Biochemist: This site on a YwqK family antitoxin from Porphyromonas mixes aromatic and aliphatic side chains with charges of both signs. How can an antibody Fv cover the greasy parts without stranding a charge?

The target: MCLISFGEDRPSPTGVYESRYPDGTLRERCAYKDYKWEGLFERWHPNGQLSERCFYRGGLLDGLSEWWLDNGQISIRRTYKRGKLDGLYEEWYDNGQLKFRVECRCGRPHGLFQEWYDTGELKSSVMCNNGEIEKQWRQ

The starting Fv: VH: EVQLVESGGGLVKPGGSLRLSCAASGYTQETYLIHWVRQAPGKGLEWIGYIETFPPFTHYNEKFKTRFTISVDKAKNSAYLQMNSLRAEDTAVYYCTREKNPPLPFDYWGQGTLVTVSS VL: DIQMTQSPSSLSASVGDRVTITCRASEDIGIERAWYQQKPGKVPKLLIYDLFILSTGVPSRFSGTGSGTDYTLTISSLQPEDVATYFCQQPSSYPPTFGQGTKLEIK

Structural biologist: Every structure and binding effect here is computed, not observed. Numbering is sequential along each chain. HC and LC mark the antibody's heavy and light chains, and unmarked residues are the target's. The parent is the best design so far.

Biochemist: How is binding affected by HC p.Pro102Ala with LC p.Phe52Tyr?

Structural biologist: Negatively, by prediction. HC Ala102 still meets Trp67, but LC residue 52, in CDR-L2, trades Val102 for Gly131 while keeping Pro109. The added hydroxyl may suit that nonpolar patch poorly.

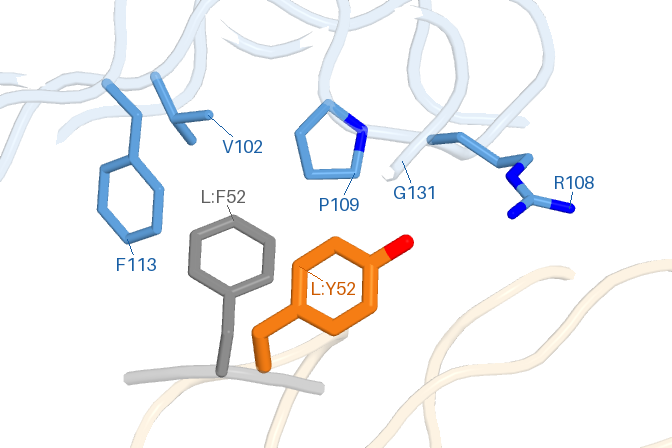
LC p.Phe52Tyr near Val102, Pro109 and Gly131, with the old side chain gray, the new one orange and target residues blue. Only one of the repeated predictions is pictured each time, with dashes for its possible hydrogen bonds; a bond that most other predictions lack is treated as absent in the text.

Biochemist: How does LC p.Phe52Ala with LC p.Thr56Ile compare with the parent?

Structural biologist: Its predicted affinity falls short. Alanine reaches neither Val102 nor Pro109, LC residue 56 loses its faint touch on Lys99, and the antibody shifts. The missing ring is the likelier cost.

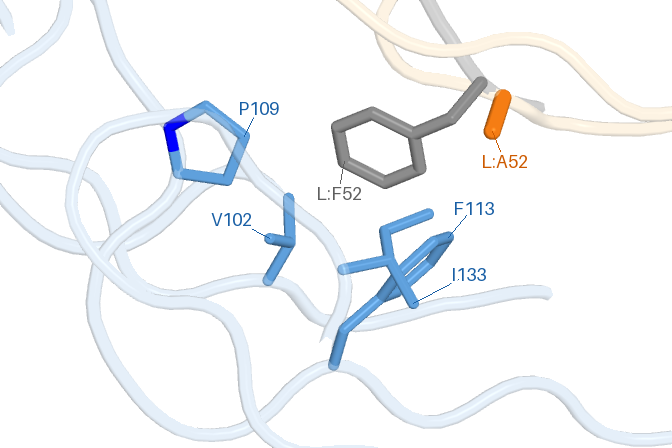
LC p.Phe52Ala near Val102, Pro109 and Phe113.

Biochemist: Do HC p.Thr31Leu and LC p.Ile53Val improve the fit?

Structural biologist: No, modelled binding worsens. LC Ile53 spans Tyr89, Phe100 and Phe113, whereas the shorter valine keeps only Phe100. HC Leu31 finds no partner, and the shifted pose breaks the salt bridge from HC Lys100 to Glu91.

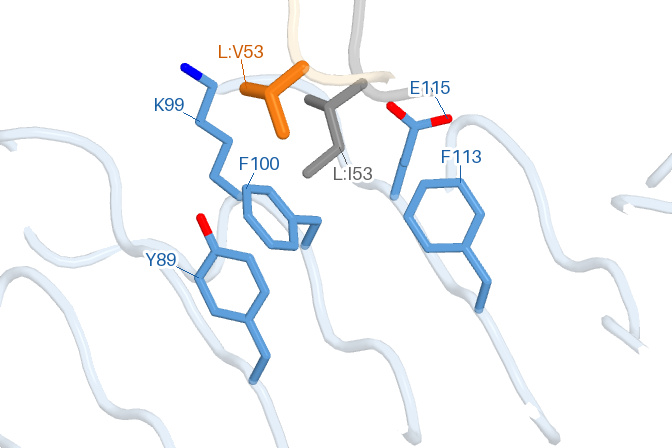
LC p.Ile53Val near Tyr89, Phe100 and Phe113.

Biochemist: True or false: HC p.Thr31Lys with HC p.Pro103Arg boosts affinity.

Structural biologist: True, predicted affinity rises, giving a new parent. In CDR-H1, threonine only grazes Pro46; lysine lies against it and hydrogen-bonds to Tyr21, despite nearby Arg27. HC residue 103 moves from Arg78 to Met1, and HC Phe54 gains Pro46. Longer reach may help, but the credit can't be divided.

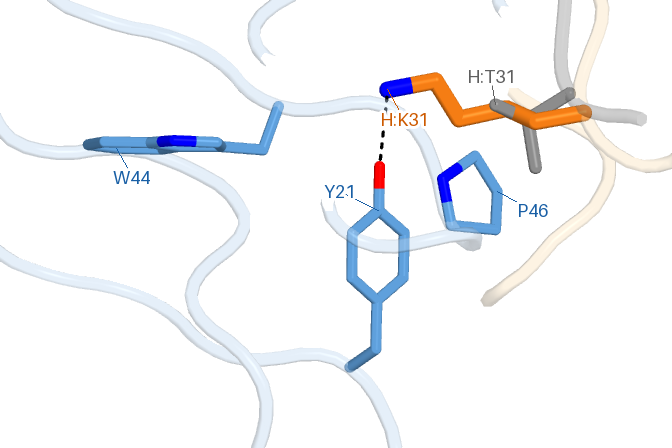
HC p.Thr31Lys near Tyr21 and Pro46.

Biochemist: Suppose we swap in HC p.Thr58Asp and LC p.Leu51Asn. An upgrade?

Structural biologist: No, a large predicted downgrade. Neither position holds the target before or after, yet the pose moves and the new Tyr21 and Pro46 contacts vanish. The cause may be indirect, through loop shape.

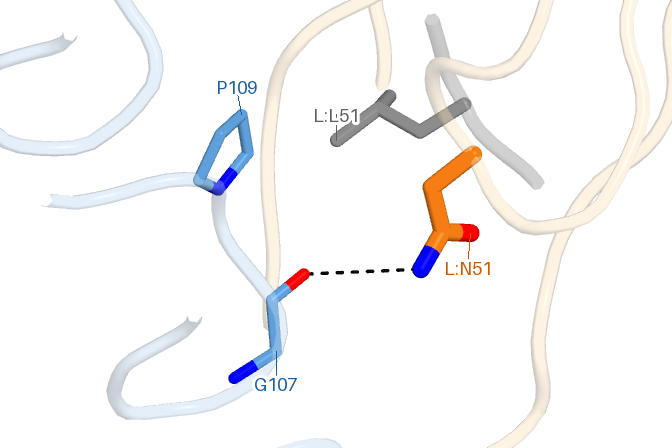
LC p.Leu51Asn near Gly107 and Pro109.

Biochemist: What do HC p.Glu30Tyr and LC p.Ile53Tyr do to binding?

Structural biologist: They hurt it badly in the prediction, and no reliable pose emerges. In the parent, HC Glu30 brushes Pro46 and LC Ile53 rests on Phe100 and Phe113. Tyrosine might crowd those rings, but that is conjecture.

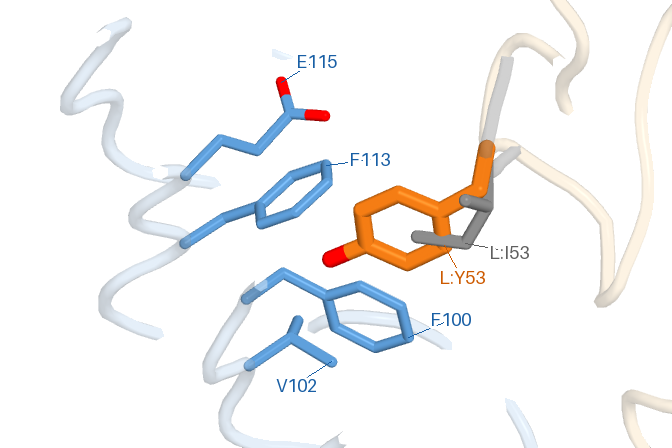
LC p.Ile53Tyr near Phe100 and Phe113, with the variant laid onto the parent's pose.

Biochemist: How does HC p.Pro55Tyr with HC p.Pro102His measure up?

Structural biologist: It outperforms the parent computationally and replaces it. HC Tyr55, in CDR-H2, keeps Tyr21 and Pro22 and adds Pro46, plausibly because its ring offers more surface. HC residue 102 leaves Trp67 for Arg43. As the pose adjusts, HC Lys31 exchanges its earlier partners for a salt bridge with Asp70.

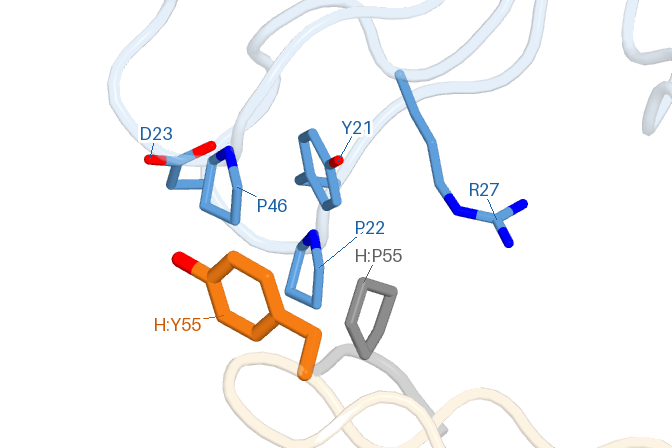
HC p.Pro55Tyr near Tyr21, Pro22 and Pro46.

Biochemist: Is complementarity better with LC p.Tyr49Val and LC p.Ile53Met?

Structural biologist: No, computed binding weakens. Methionine preserves the Phe100 and Phe113 contacts, but valine cannot replace the hydrogen bonds from LC Tyr49, a framework residue, to Glu91 and Lys99. That loss probably matters more.

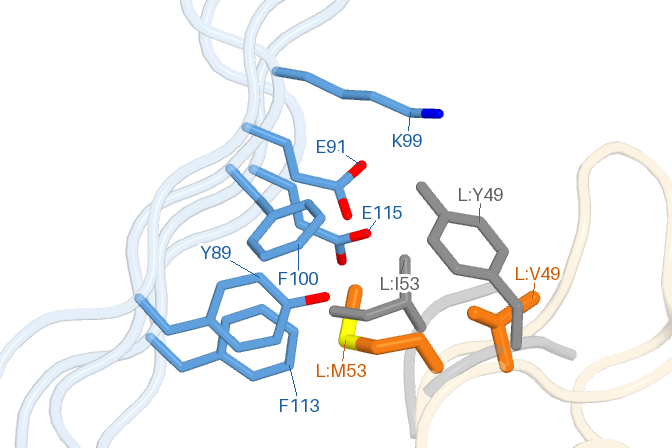
LC p.Tyr49Val and LC p.Ile53Met near Glu91, Lys99, Phe100 and Phe113.

Biochemist: True or false: LC p.Ile31Tyr with LC p.Asp50Leu tightens binding.

Structural biologist: False; predicted affinity drops. LC Leu50 touches Arg78, Leu85 and Tyr89, but cannot make aspartate's salt bridge to Arg78 or hydrogen bond to Tyr89. In the altered pose, LC residue 31 leaves Leu85, Tyr89 and Gly107 for Gly83. Nonpolar contact seems a poor substitute for paired charges.

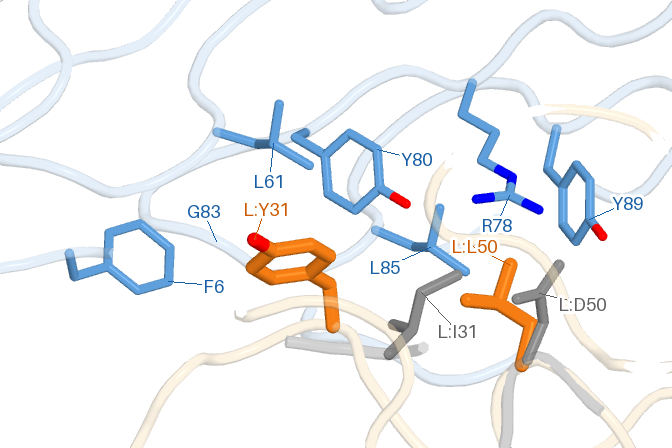
LC p.Ile31Tyr and LC p.Asp50Leu near Arg78, Gly83, Leu85 and Tyr89, with the parent laid onto the new pose.

Biochemist: Would HC p.Phe54Ser with LC p.Tyr49Glu be an upgrade?

Structural biologist: No, a steep downgrade in the model. Serine only skims Pro46, where the ring rests firmly. LC Glu49 loses both of tyrosine's hydrogen bonds and puts negative charge beside Glu91, which likely repels it. The antibody shifts, losing salt bridges to Asp70 and Asp94.

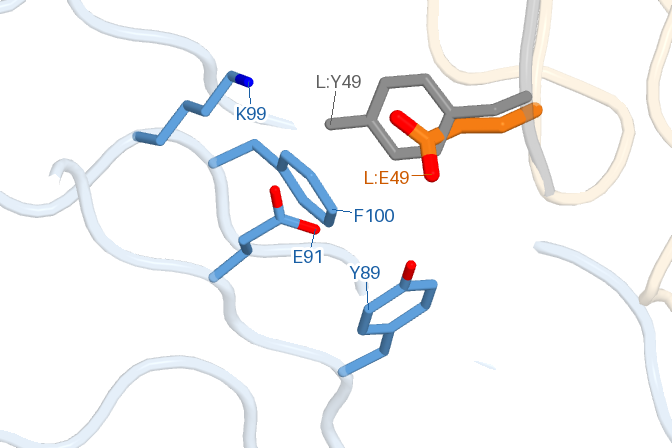
LC p.Tyr49Glu near Glu91 and Lys99.

Biochemist: How does binding respond to HC p.Phe54Tyr and LC p.Pro91Tyr?

Structural biologist: Positively, by prediction, so both mutations carry forward. HC Tyr54 keeps a ring on Pro46, and LC residue 91 stays clear of the target. LC Ser67 picks up Arg108, but the contacts scarcely explain the gain.

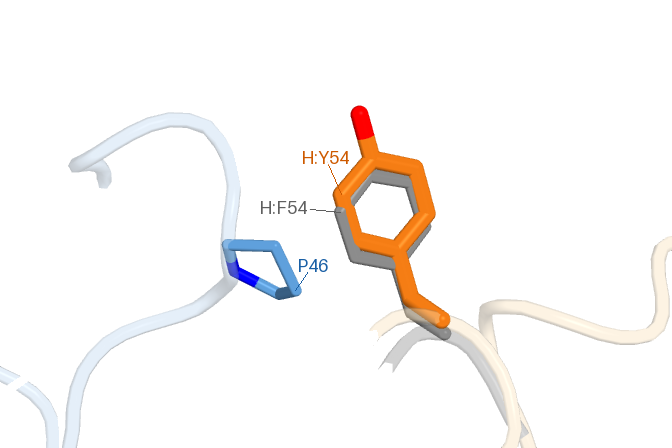
HC p.Phe54Tyr beside Pro46.

Biochemist: Where do HC p.Leu104Asp, HC p.Pro105Ala and LC p.Pro96Leu together stand against the parent?

Structural biologist: Ahead in predicted affinity, and they make the new parent. None of these positions grips the target, though HC Asp104 now grazes Met1. Replacing two prolines may let the CDR3 loops settle differently. In the new pose, HC Gln29 and the HC Glu30 backbone hydrogen-bond to Asp70, while HC Lys31 loses its bridge there.

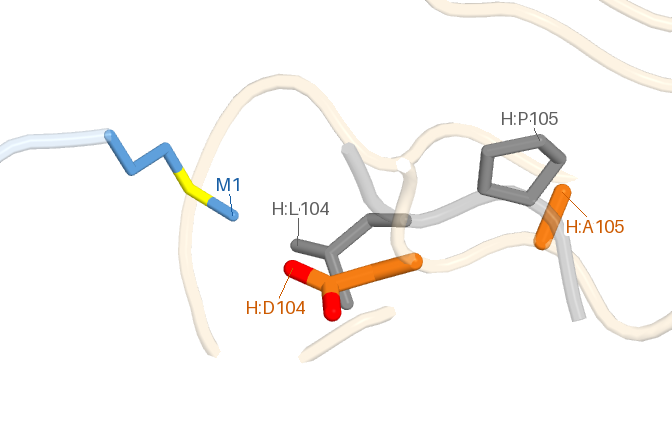
HC p.Leu104Asp and HC p.Pro105Ala near Met1.

Biochemist: Do HC p.Asn101Asp and LC p.Phe52Leu make a better interface?

Structural biologist: No, modelled binding declines. HC residue 101 swaps a hydrogen bond to Asp94 for likely repulsion from Glu91. LC Phe52 by now covers Leu85, Tyr89, Val102, Pro109 and Phe113; leucine retains only the last two.

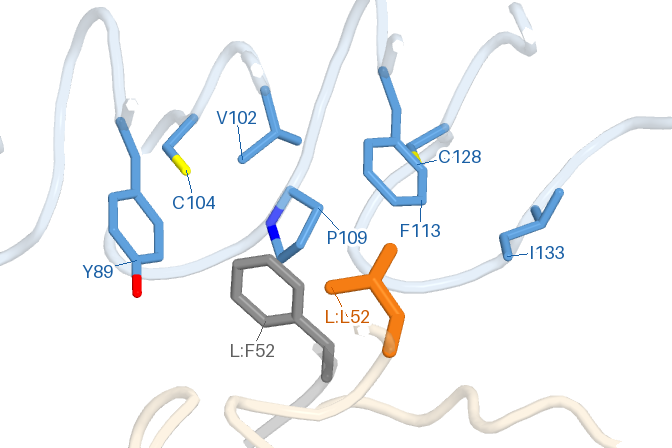
LC p.Phe52Leu near Tyr89, Val102, Pro109 and Phe113.

Biochemist: True or false: pairing LC p.Phe52Leu with HC p.Glu30Asn instead raises affinity.

Structural biologist: False; computed affinity falls. Asparagine removes a like charge near Asp70, but the backbone hydrogen bond goes too. Leucine sheds the same contacts, and in both steps the pose shifts and HC Phe57 leaves Tyr21 and Pro22. That implicates the shared mutation without isolating it.

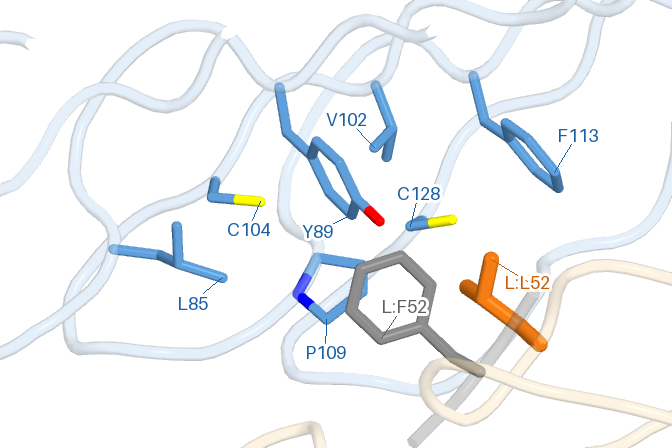
LC p.Phe52Leu near Leu85, Tyr89, Val102, Pro109 and Phe113.

Biochemist: Suppose we combine LC p.Ile31Lys, LC p.Asp50Val and LC p.Ile53Arg. Is that progress?

Structural biologist: No, a major predicted setback, with no trustworthy pose to inspect. Judging from the parent, this removes Arg78's acidic partner and brings charges to nonpolar Leu85, Phe100 and Phe113. Any of these could be costly.

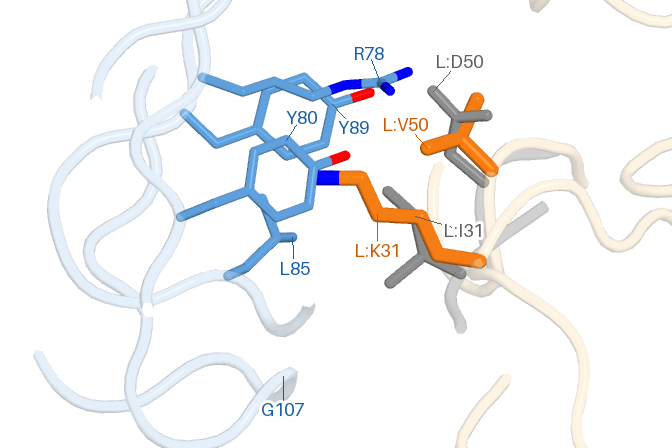
LC p.Ile31Lys and LC p.Asp50Val near Arg78, Leu85 and Tyr89, with the variant laid onto the parent's pose.

Biochemist: What is the effect of HC p.Phe57His with LC p.Ile53Leu?

Structural biologist: Negative for predicted binding. Leucine keeps Phe100 and Phe113 and adds Tyr89, but the smaller, more polar histidine loses phenylalanine's hold on Tyr21, Pro22 and Arg27. I suspect that lost packing dominates.

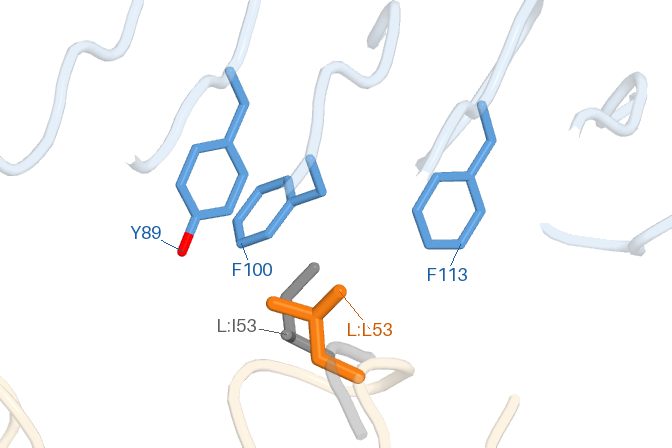
LC p.Ile53Leu near Tyr89, Phe100 and Phe113.

Biochemist: How does HC p.His102Asn with LC p.Ser92Met compare?

Structural biologist: It closely matches the parent in predicted affinity, so the parent stays. HC His102 at this point touches Trp67 and Ile76 and hydrogen-bonds to Ser75; asparagine keeps only Trp67. LC residue 92 loses a glancing contact with Met1. Those lost contacts may contribute little.

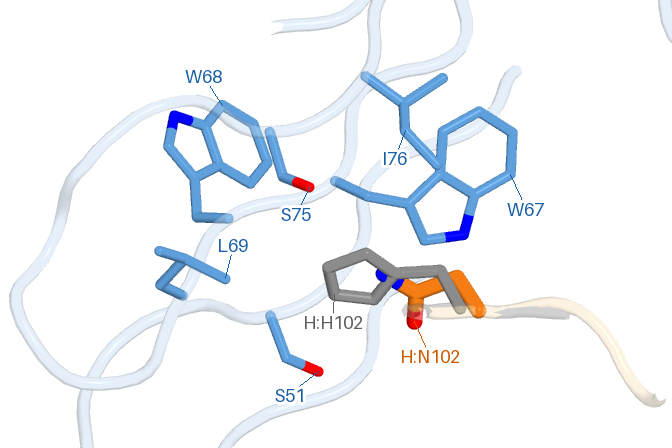
HC p.His102Asn near Trp67, Ser75 and Ile76.

Biochemist: Which design is best overall?

Structural biologist: The parent from step twelve, predicted to bind far better than the start, with a confidently modelled interface. It carries HC p.Thr31Lys, p.Phe54Tyr, p.Pro55Tyr, p.Pro102His, p.Pro103Arg, p.Leu104Asp and p.Pro105Ala, plus LC p.Pro91Tyr and p.Pro96Leu.

Its sequence: VH: EVQLVESGGGLVKPGGSLRLSCAASGYTQEKYLIHWVRQAPGKGLEWIGYIETYYPFTHYNEKFKTRFTISVDKAKNSAYLQMNSLRAEDTAVYYCTREKNHRDAFDYWGQGTLVTVSS VL: DIQMTQSPSSLSASVGDRVTITCRASEDIGIERAWYQQKPGKVPKLLIYDLFILSTGVPSRFSGTGSGTDYTLTISSLQPEDVATYFCQQYSSYPLTFGQGTKLEIK

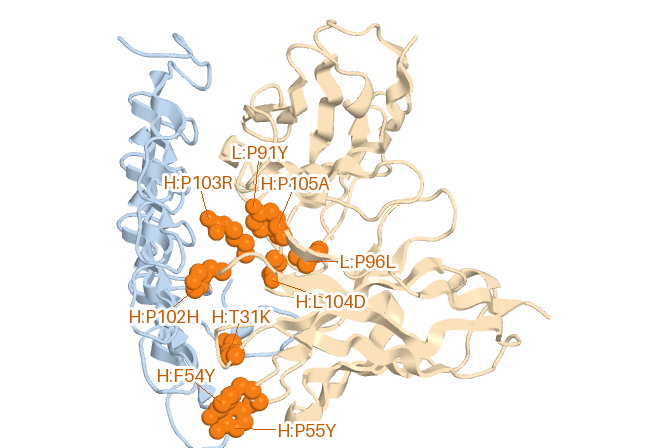
The final complex, with the target pale blue, the antibody pale orange and side chains that differ from the start as orange spheres.

Biochemist: So what does this target want?

Structural biologist: Mutations always come in groups here, so each preference is an inference. The predictions favor two nonpolar anchors. One is LC Phe52 across Val102, Pro109 and their neighbors, flanked by aliphatic LC Ile53 on Phe100 and Phe113 and LC Ile31 on Leu85. The other is the rings of HC Tyr54, Tyr55 and Phe57 over Pro46, Tyr21 and Pro22.

They also favor matched polar partners: LC Asp50 for Arg78 and Tyr89, HC Glu52 for Arg27, neutral HC Asn101 for Asp94, and LC Tyr49 with HC Arg103 for Glu91. HC residue 102 appears more forgiving. They argue against shrinking the anchoring rings, adding acid near Glu91, removing Arg78's partner, putting tyrosine or arginine at LC position 53, and assuming that residues outside the interface are free to change.